Side-chain requirements of a minibinder against a STAS domain

The site on this STAS domain-containing protein from Verrucomicrobiota is a largely helical, hydrophobic surface interspersed with polar and charged groups. A binder must cover its methionine, leucine, isoleucine and phenylalanine side chains while leaving the polar groups access to water or a hydrogen-bond partner.

Target sequence: MYSVEADKSKRLVVISAAGRVTKEEAKQAAQRVRDILKDFAPGFRVLADFRWLQSMDTAAARHLAEIMDALTEKKVESVIRVMPDPHKDIGLNILSQFHYGPEIQITTFDTLADALQSLVKEGGETSEGMATRDQ

Starting minibinder, 78 residues: MRFRGLRRRSRRERRRIYRELRREYRRRGLPDAARLTEIVDREDNPIAIEFLEYVIELGDEIKSLEDFEEYVFEFFFN

Predicted structure:
């Protein structure tokens, strides 16, 4: 199961995955991300919540890669992940090396509470890459 | 669980594994192995190093980034 939601006013995309994610679900998620990003300006943020992820089909790898590439192409500023499983975290970090641009800030937390606190403490969603003035 | 009894590798053994990985990636035109080895070396994690040995063992079965990433999923997400 997956969810992709956007709040354009907050310049935030929220991606969630739970249980077993199939190749077909990952393909649909990638398409939804591409559709959502049509309406976003560069410099947005992503919250990726993987707390309940049990497994992903190996054939889903290309679609996760497609999501990362789409975010990079649209110039995401930062990706905040919630991934309490250290084994899966290594796998995500390896994929991230090959798909995210080197300027993209990636931060991983064990809990959603810490991730949300990080989003709030960054001064209320200011993005270095968006049309706002970065200081 | 697939990975029981894993041991930390010595510094000398890690360097040998990293050199072999870089050679294979260069031969196949795969992505920047230096960044991969930085992640693995910083964590000093037996599981991540075992994955690198697995990739080297697979040899010519990995012909593209897509193939490599499917093995990442097999190894870490299942």
């Amino acid at each position: 199961m997956y969810s992709v939601e956007a709040d354009k006013s907050k310049r935030l995309v929220v991606i969630s995955a739970a249980g077993r994610v199939t190749k077909e679900e990952a393909k649909q998620a990638a398409q939804r991300v591409r559709d959502i990003l049509k309406d976003f300006a560069p410099g947005f943020r992503v919250l990726a919540d993987f707390r309940w992820l049990q497994s992903m089909d190996t054939a889903a790898a290309r679609h996760l890669a497609e999501i990362m590439d789409a975010l990079t192409e649209k110039k995401v500023e930062s990706v905040i992940r919630v991934m309490p499983d250290p084994h899966k975290d290594i796998g995500l970090n390896i994929l991230s090396q090959f798909h995210y641009g080197p300027e993209i800030q990636i931060t991983t937390f064990d809990t959603l509470a810490d991730a949300l606190q990080s989003l709030v403490k960054e001064g209320g969603e200011t993005s270095e890459g968006m049309a706002t003035r970065d200081q | 669980m697939r990975f029981r009894g894993l041991r930390r590798r010595s510094r000398r053994e890690r360097r040998r594994i990293y050199r072999e990985l870089r050679r294979e990636y260069r031969r196949r035109g795969l992505p920047d192995a230096a960044r991969l080895t930085e992640i693995v070396d910083r964590e000093d994690n037996p599981i991540a190093i075992e994955f690198l040995e697995y990739v080297i063992e697979l040899g010519d079965e990995i012909k593209s980034l897509e193939d490599f990433e499917e093995y990442v999923f097999e190894f870490f997400f299942n």

The binder engages the site mainly through helices 2 and 4. Each variant is compared with the reference, the best design up to that point. Target residues are labelled as such, and all others belong to the binder. The structures and binding effects may be plausible, but all are computed rather than measured.

(1) With F76N, predicted affinity falls sharply. Phe76 in helix 4 lies against target His87, Ile90, Gly91 and Ile94, whereas the variant cannot be placed reliably. A small polar amide is probably a poor cover for this mostly nonpolar patch. The starting design remains the reference.

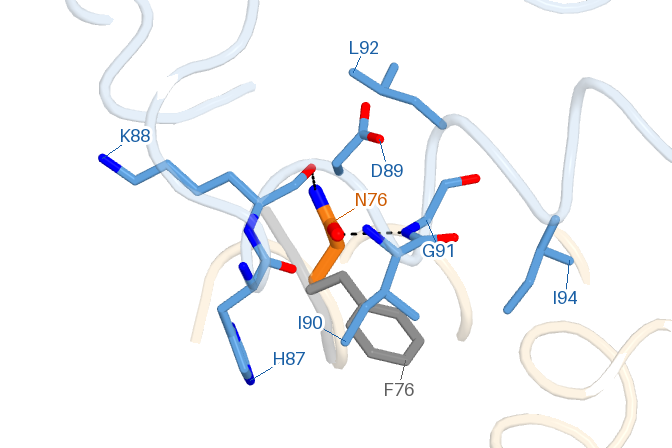
F76N near target His87, Ile90, Gly91 and Ile94, with the old side chain gray, the new one orange and target residues blue. Each close-up shows one of several predicted models, with close polar atoms joined by dashes; a bond that most other predictions lack is treated as absent in the text.

(2) F51L+F68V is computed to be strongly unfavorable. Phe51 in helix 3 and Phe68 in helix 4 both touch target Ile94, and Phe68 also meets target Phe98. The variant has no dependable binding mode. Shrinking both may remove too much packing, but their effects cannot be separated.

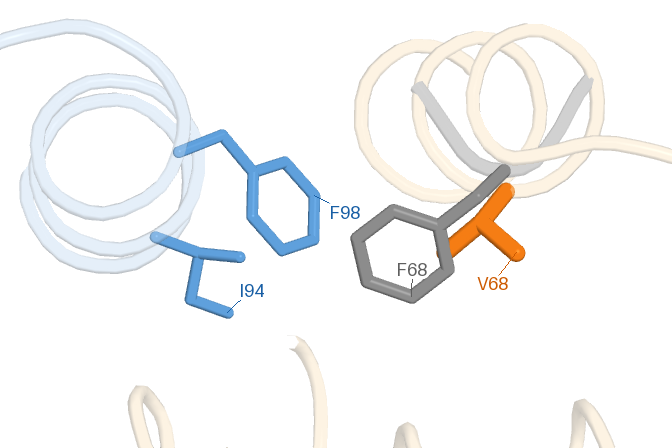
F68V beside target Ile94 and Phe98.

(3) F76I makes the modelled interaction weaker. The ring's contacts around target Gly91 give way to an uncertain placement of the binder. Isoleucine is hydrophobic but branched, which suggests that shape matters here as well as polarity.

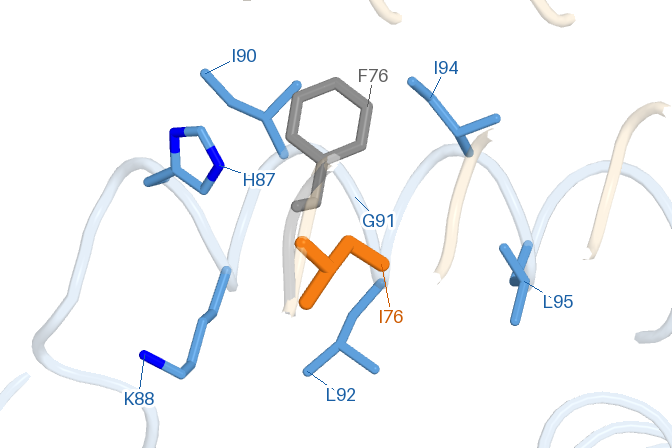
F76I with target His87, Ile90, Gly91 and Ile94.

(4) F73H leaves predicted affinity about the same. In helix 4, histidine keeps the phenylalanine's contacts with target Met56, Ala61, Leu64 and Leu95, but not Thr58 and Ala60. A more polar ring seems tolerated, though it is not adopted.

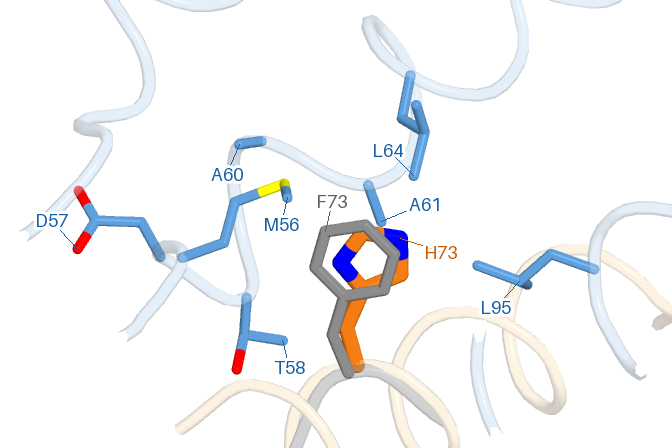
F73H among target Met56, Thr58, Ala61, Leu64 and Leu95.

(5) With F73V, predicted affinity rises. Valine retains target Met56, Thr58 and Ala61 and gives up the ring's other partners. Glu70 now reaches target Thr58 and Val72 reaches target Ile94, although the Phe75 backbone loses its hydrogen bond to target His87. A compact side chain may let helix 4 settle better. This variant becomes the reference.

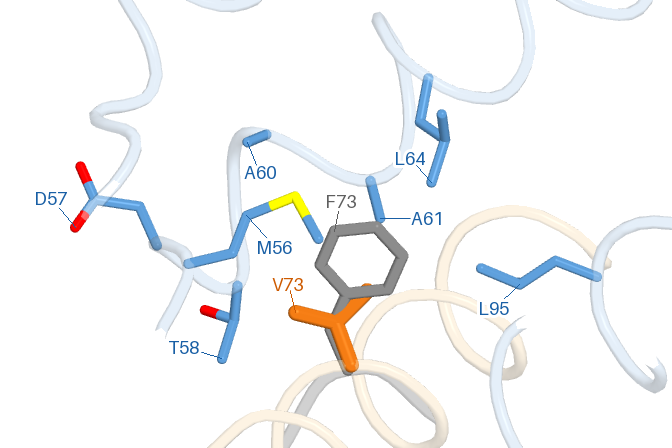
F73V facing target Met56, Thr58 and Ala61.

(6) F3Y is computed to be neutral. Neither ring at this loop position contacts the target consistently, so the added hydroxyl presumably has little to act on.

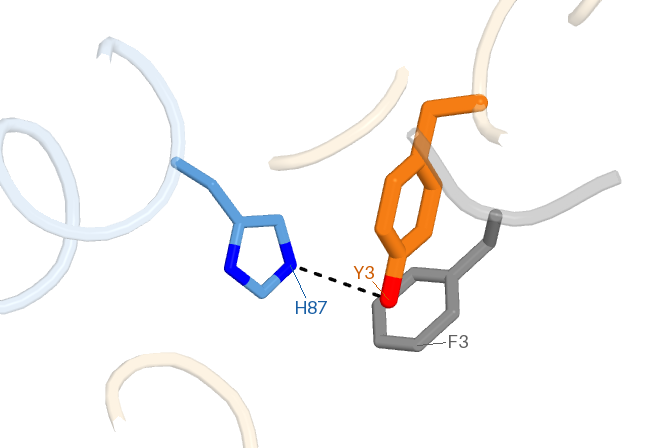
F3Y shown with target His87.

(7) After A48G, the modelled interaction is essentially unchanged. Ala48 in helix 3 rests on target Ile90, which glycine only grazes. Glu43 also loses its contact with that residue and its hydrogen bond to target Asn93, suggesting that these interactions contribute little.

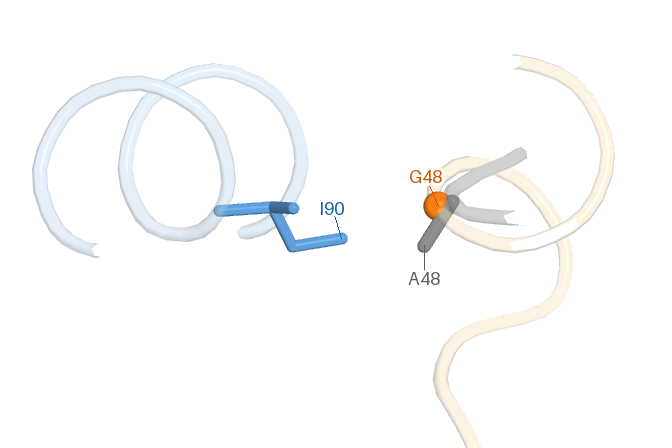
A48G next to target Ile90.

(8) For E43Y+F76Q, predicted affinity decreases greatly. In the reference, Glu43 in helix 2 contacts target Ile90 and Asn93 near the like-charged target Asp89. Tyrosine removes that charge, but no reliable complex emerges. Loss of the Phe76 ring is a likely cause, given variants 1 and 3, although Tyr43 may contribute.

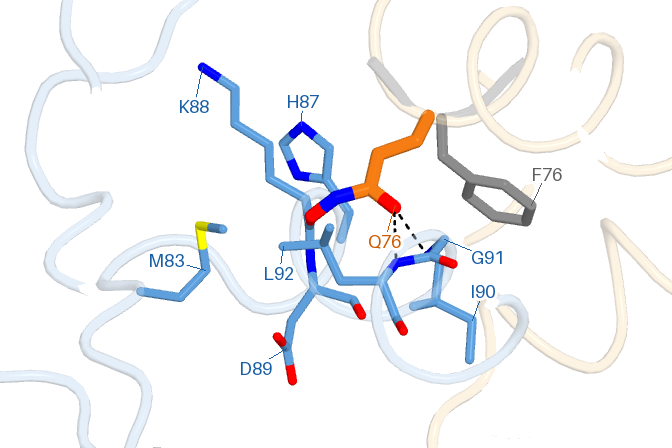
F76Q near target His87, Ile90 and Gly91.

(9) E66D has no appreciable effect on predicted affinity. Glu66 in helix 4 forms a salt bridge with target Arg62, which the shorter aspartate scarcely reaches. The bridge appears dispensable, perhaps because water competes for both charges.

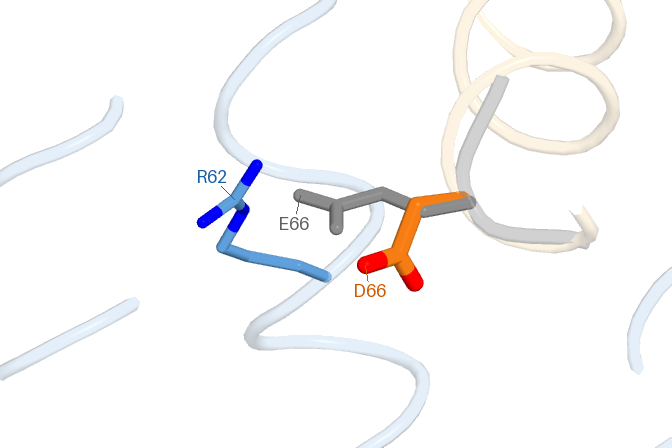
E66D opposite target Arg62.

(10) With F3T+A48Y, predicted affinity holds steady. Position 3 still lacks a lasting target contact. Tyr48 adds target Ile94 to the existing contact with target Ile90, but Glu43 and Asn45 lose contacts in the same area, so gains and losses may cancel. Neither mutation is kept.

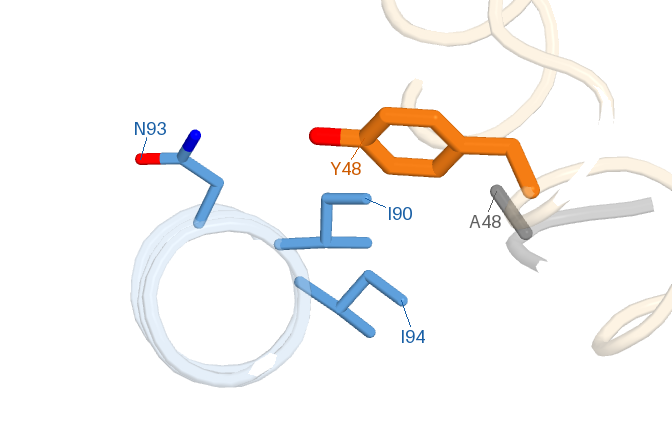
A48Y with target Ile90, Asn93 and Ile94.

(11) E69V+F75L is computed to be unfavorable. In helix 4, Val69 touches target Ala61, Ala65 and Leu95 but lacks the glutamate's hydrogen bond to target His99. Leu75 gains a backbone hydrogen bond to target His87, and helix 2 contacts rearrange. The lost polar pairing may outweigh the gains, though neither mutation is tested alone.

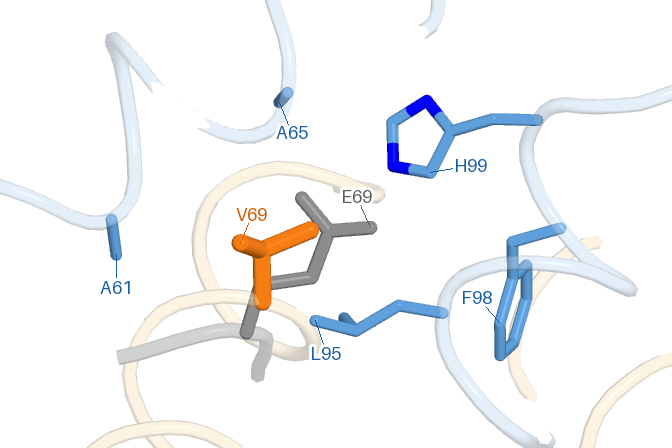
E69V among target Ala61, Ala65, Leu95 and His99.

(12) With N45I, the modelled interaction gets weaker. The loop residue Asn45 sits against target Ile90, while isoleucine, despite being more hydrophobic, makes only marginal contact. Glu43 loses contacts too, but that also happens in neutral variants. Asparagine may better suit the loop's conformation.

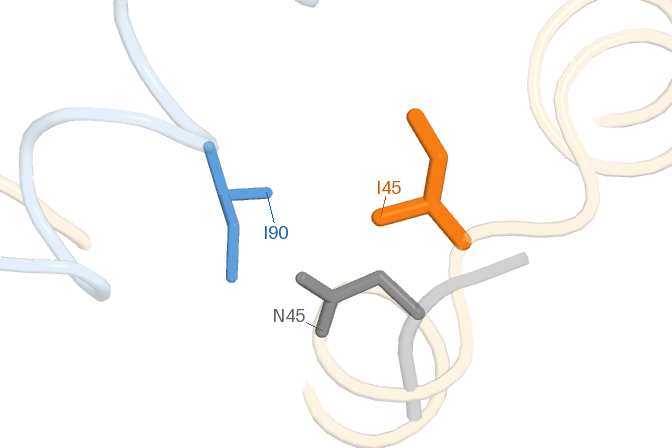
N45I beside target Ile90, with the old binder superimposed on the new pose.

(13) For E66R+V72P, predicted affinity falls steeply. The reference pairs Glu66 with target Arg62 and sets Val72 against target Gly91, Ile94 and Leu95, while the variant has no trustworthy bound structure. Arginine could introduce charge repulsion, and proline, lacking a backbone NH, could distort helix 4. Either or both may be responsible.

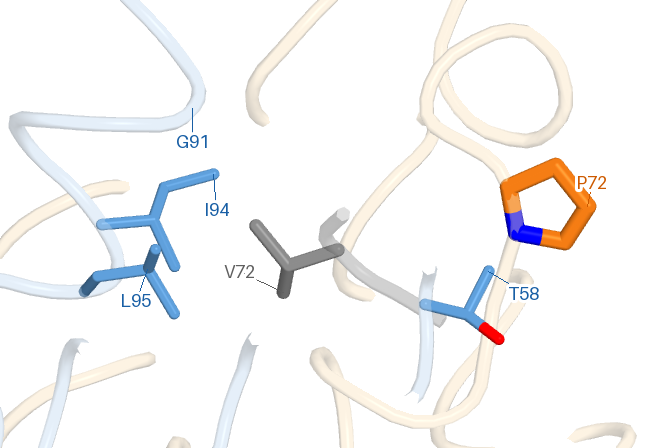
V72P near target Gly91, Ile94 and Leu95, with the variant overlaid on the earlier design's pose.

(14) F68I increases predicted affinity. Unlike the ring, which meets target Ile94 and Phe98, isoleucine makes no persistent target contact. Arg35 and Ile39 now lie against target Phe98, while Leu36 and Phe51 leave target Ile94. The benefit may be indirect, with less bulk letting helix 2 shift. The new reference carries F68I+F73V.

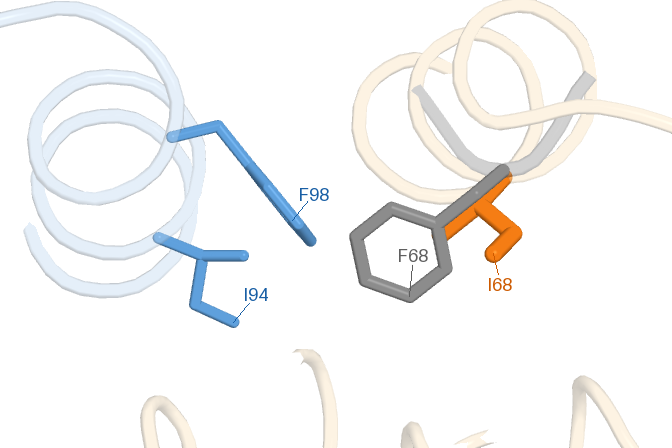
F68I alongside target Ile94 and Phe98.

(15) F76Y makes the modelled interaction much weaker. Tyrosine touches the same target residues as phenylalanine, so these contacts do not explain the drop. Its hydroxyl may be costly to accommodate, and elsewhere Arg35 loses a hydrogen bond to the backbone of target Gln97.

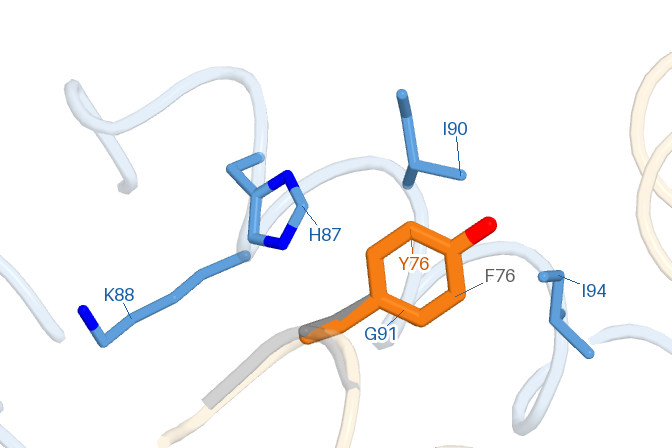
F76Y with target His87, Ile90, Gly91 and Ile94.

(16) F77E is computed to be roughly neutral. At the end of helix 4, Phe77 touches target Leu53, Met56, Lys88, Gly91 and Leu92. Glutamate keeps target Met56, Lys88 and Leu92 and hydrogen-bonds to the backbone of the last, which may offset the lost ring. The reference retains Phe77.

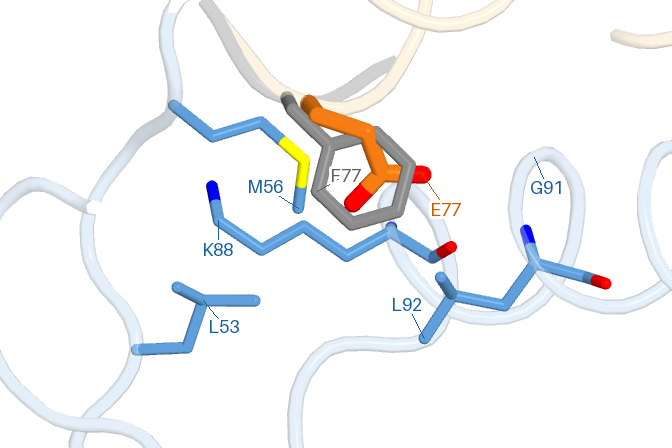
F77E among target Leu53, Met56, Lys88 and Leu92.

(17) With I47V+L65D, the modelled interaction gets stronger. Val47 in helix 3 keeps target Ile90 but releases target His87, and Asp65 in helix 4 gives up the leucine's contact with target Phe98. Ile68 and Glu69 now meet that ring, and Leu36 regains target Ile94. This repacking may explain the gain, which cannot be assigned to either mutation alone. Both enter the reference.

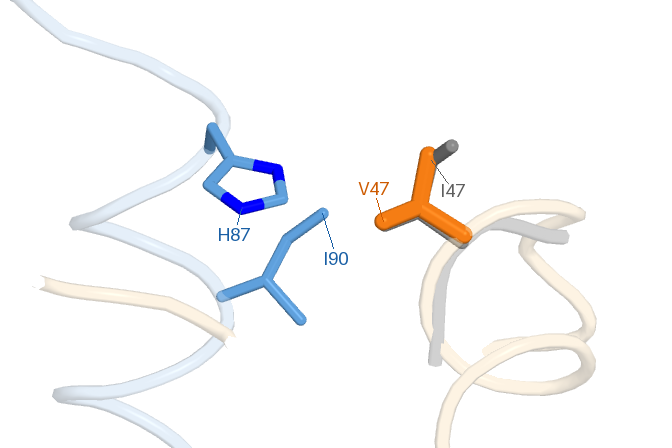
I47V near target His87 and Ile90.

(18) With F77N, predicted affinity decreases markedly. Asparagine touches target Ser55 and hydrogen-bonds to the backbone of target Met56, but abandons the ring's packing, including that with target Lys88 and Leu92. Since glutamate is tolerated in the preceding reference, insufficient reach is a likelier cause than polarity alone.

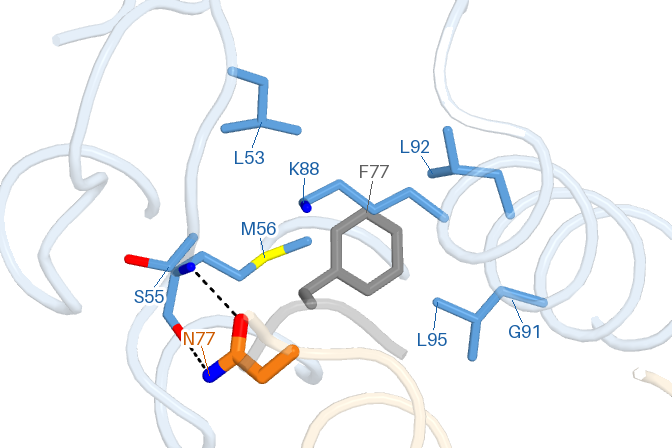
F77N with target Ser55, Met56, Lys88 and Leu92.

(19) F76W is computed to be highly unfavorable. Tryptophan retains the phenylalanine's partners, but Val47 leaves target Ile90, Ile39 leaves target Phe98, and Arg35 loses its hydrogen bond to target Gln97. Despite new contacts by Glu70 and Val72, the larger ring may push helices 2 and 3 out of position.

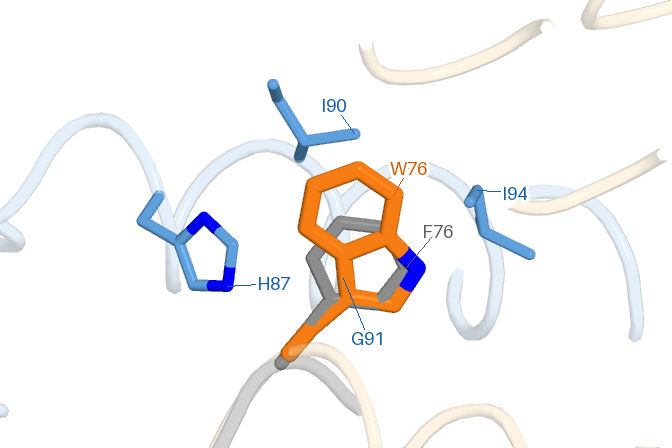
F76W against target His87, Ile90, Gly91 and Ile94.

The best design is variant 17, which carries I47V+L65D+F68I+F73V. Its predicted affinity is far higher than that of the starting design, and its interface is modelled with confidence.

Final sequence: MRFRGLRRRSRRERRRIYRELRREYRRRGLPDAARLTEIVDREDNPVAIEFLEYVIELGDEIKSDEDIEEYVVEFFFN

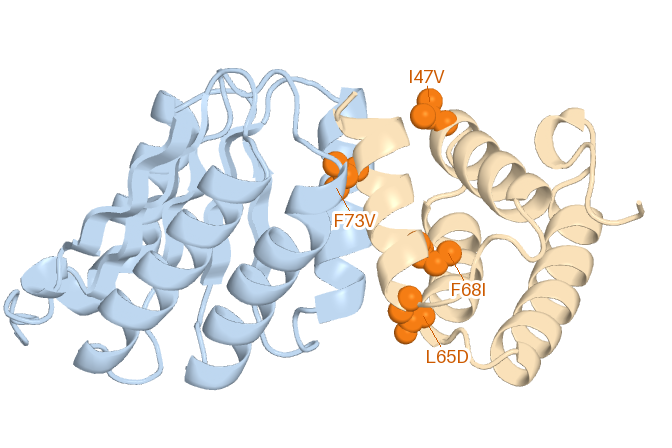
The final complex, with the target pale blue, the binder pale orange and side chains that differ from the start as orange spheres.

The predictions favor an interface built on helix 4, with phenylalanine at position 76 over target His87, Ile90, Gly91 and Ile94. Position 77 appears to need a side chain long enough to lie along target Met56, Lys88 and Leu92, as phenylalanine and glutamate do. Val72 against target Gly91 and Leu95, and Glu69 bonded to target His99, seem worth keeping, although both are changed only in double mutants. Helix 2 covers target Ile94, Gln97 and Phe98 with the aliphatic Leu36 and Ile39 and the hydrogen-bonding Arg35 and Arg42.

Around these contacts, the predictions favor less bulk: valine at 73, isoleucine at 68, and valine at 47 together with aspartate at 65. Positions 3 and 48 are tolerant, and the salt bridge to target Arg62 appears optional. The changes predicted to be worth avoiding are any tested replacement of Phe76, even an aromatic one, asparagine at 77, isoleucine at 45, and the pairs F51L+F68V, E69V+F75L and E66R+V72P.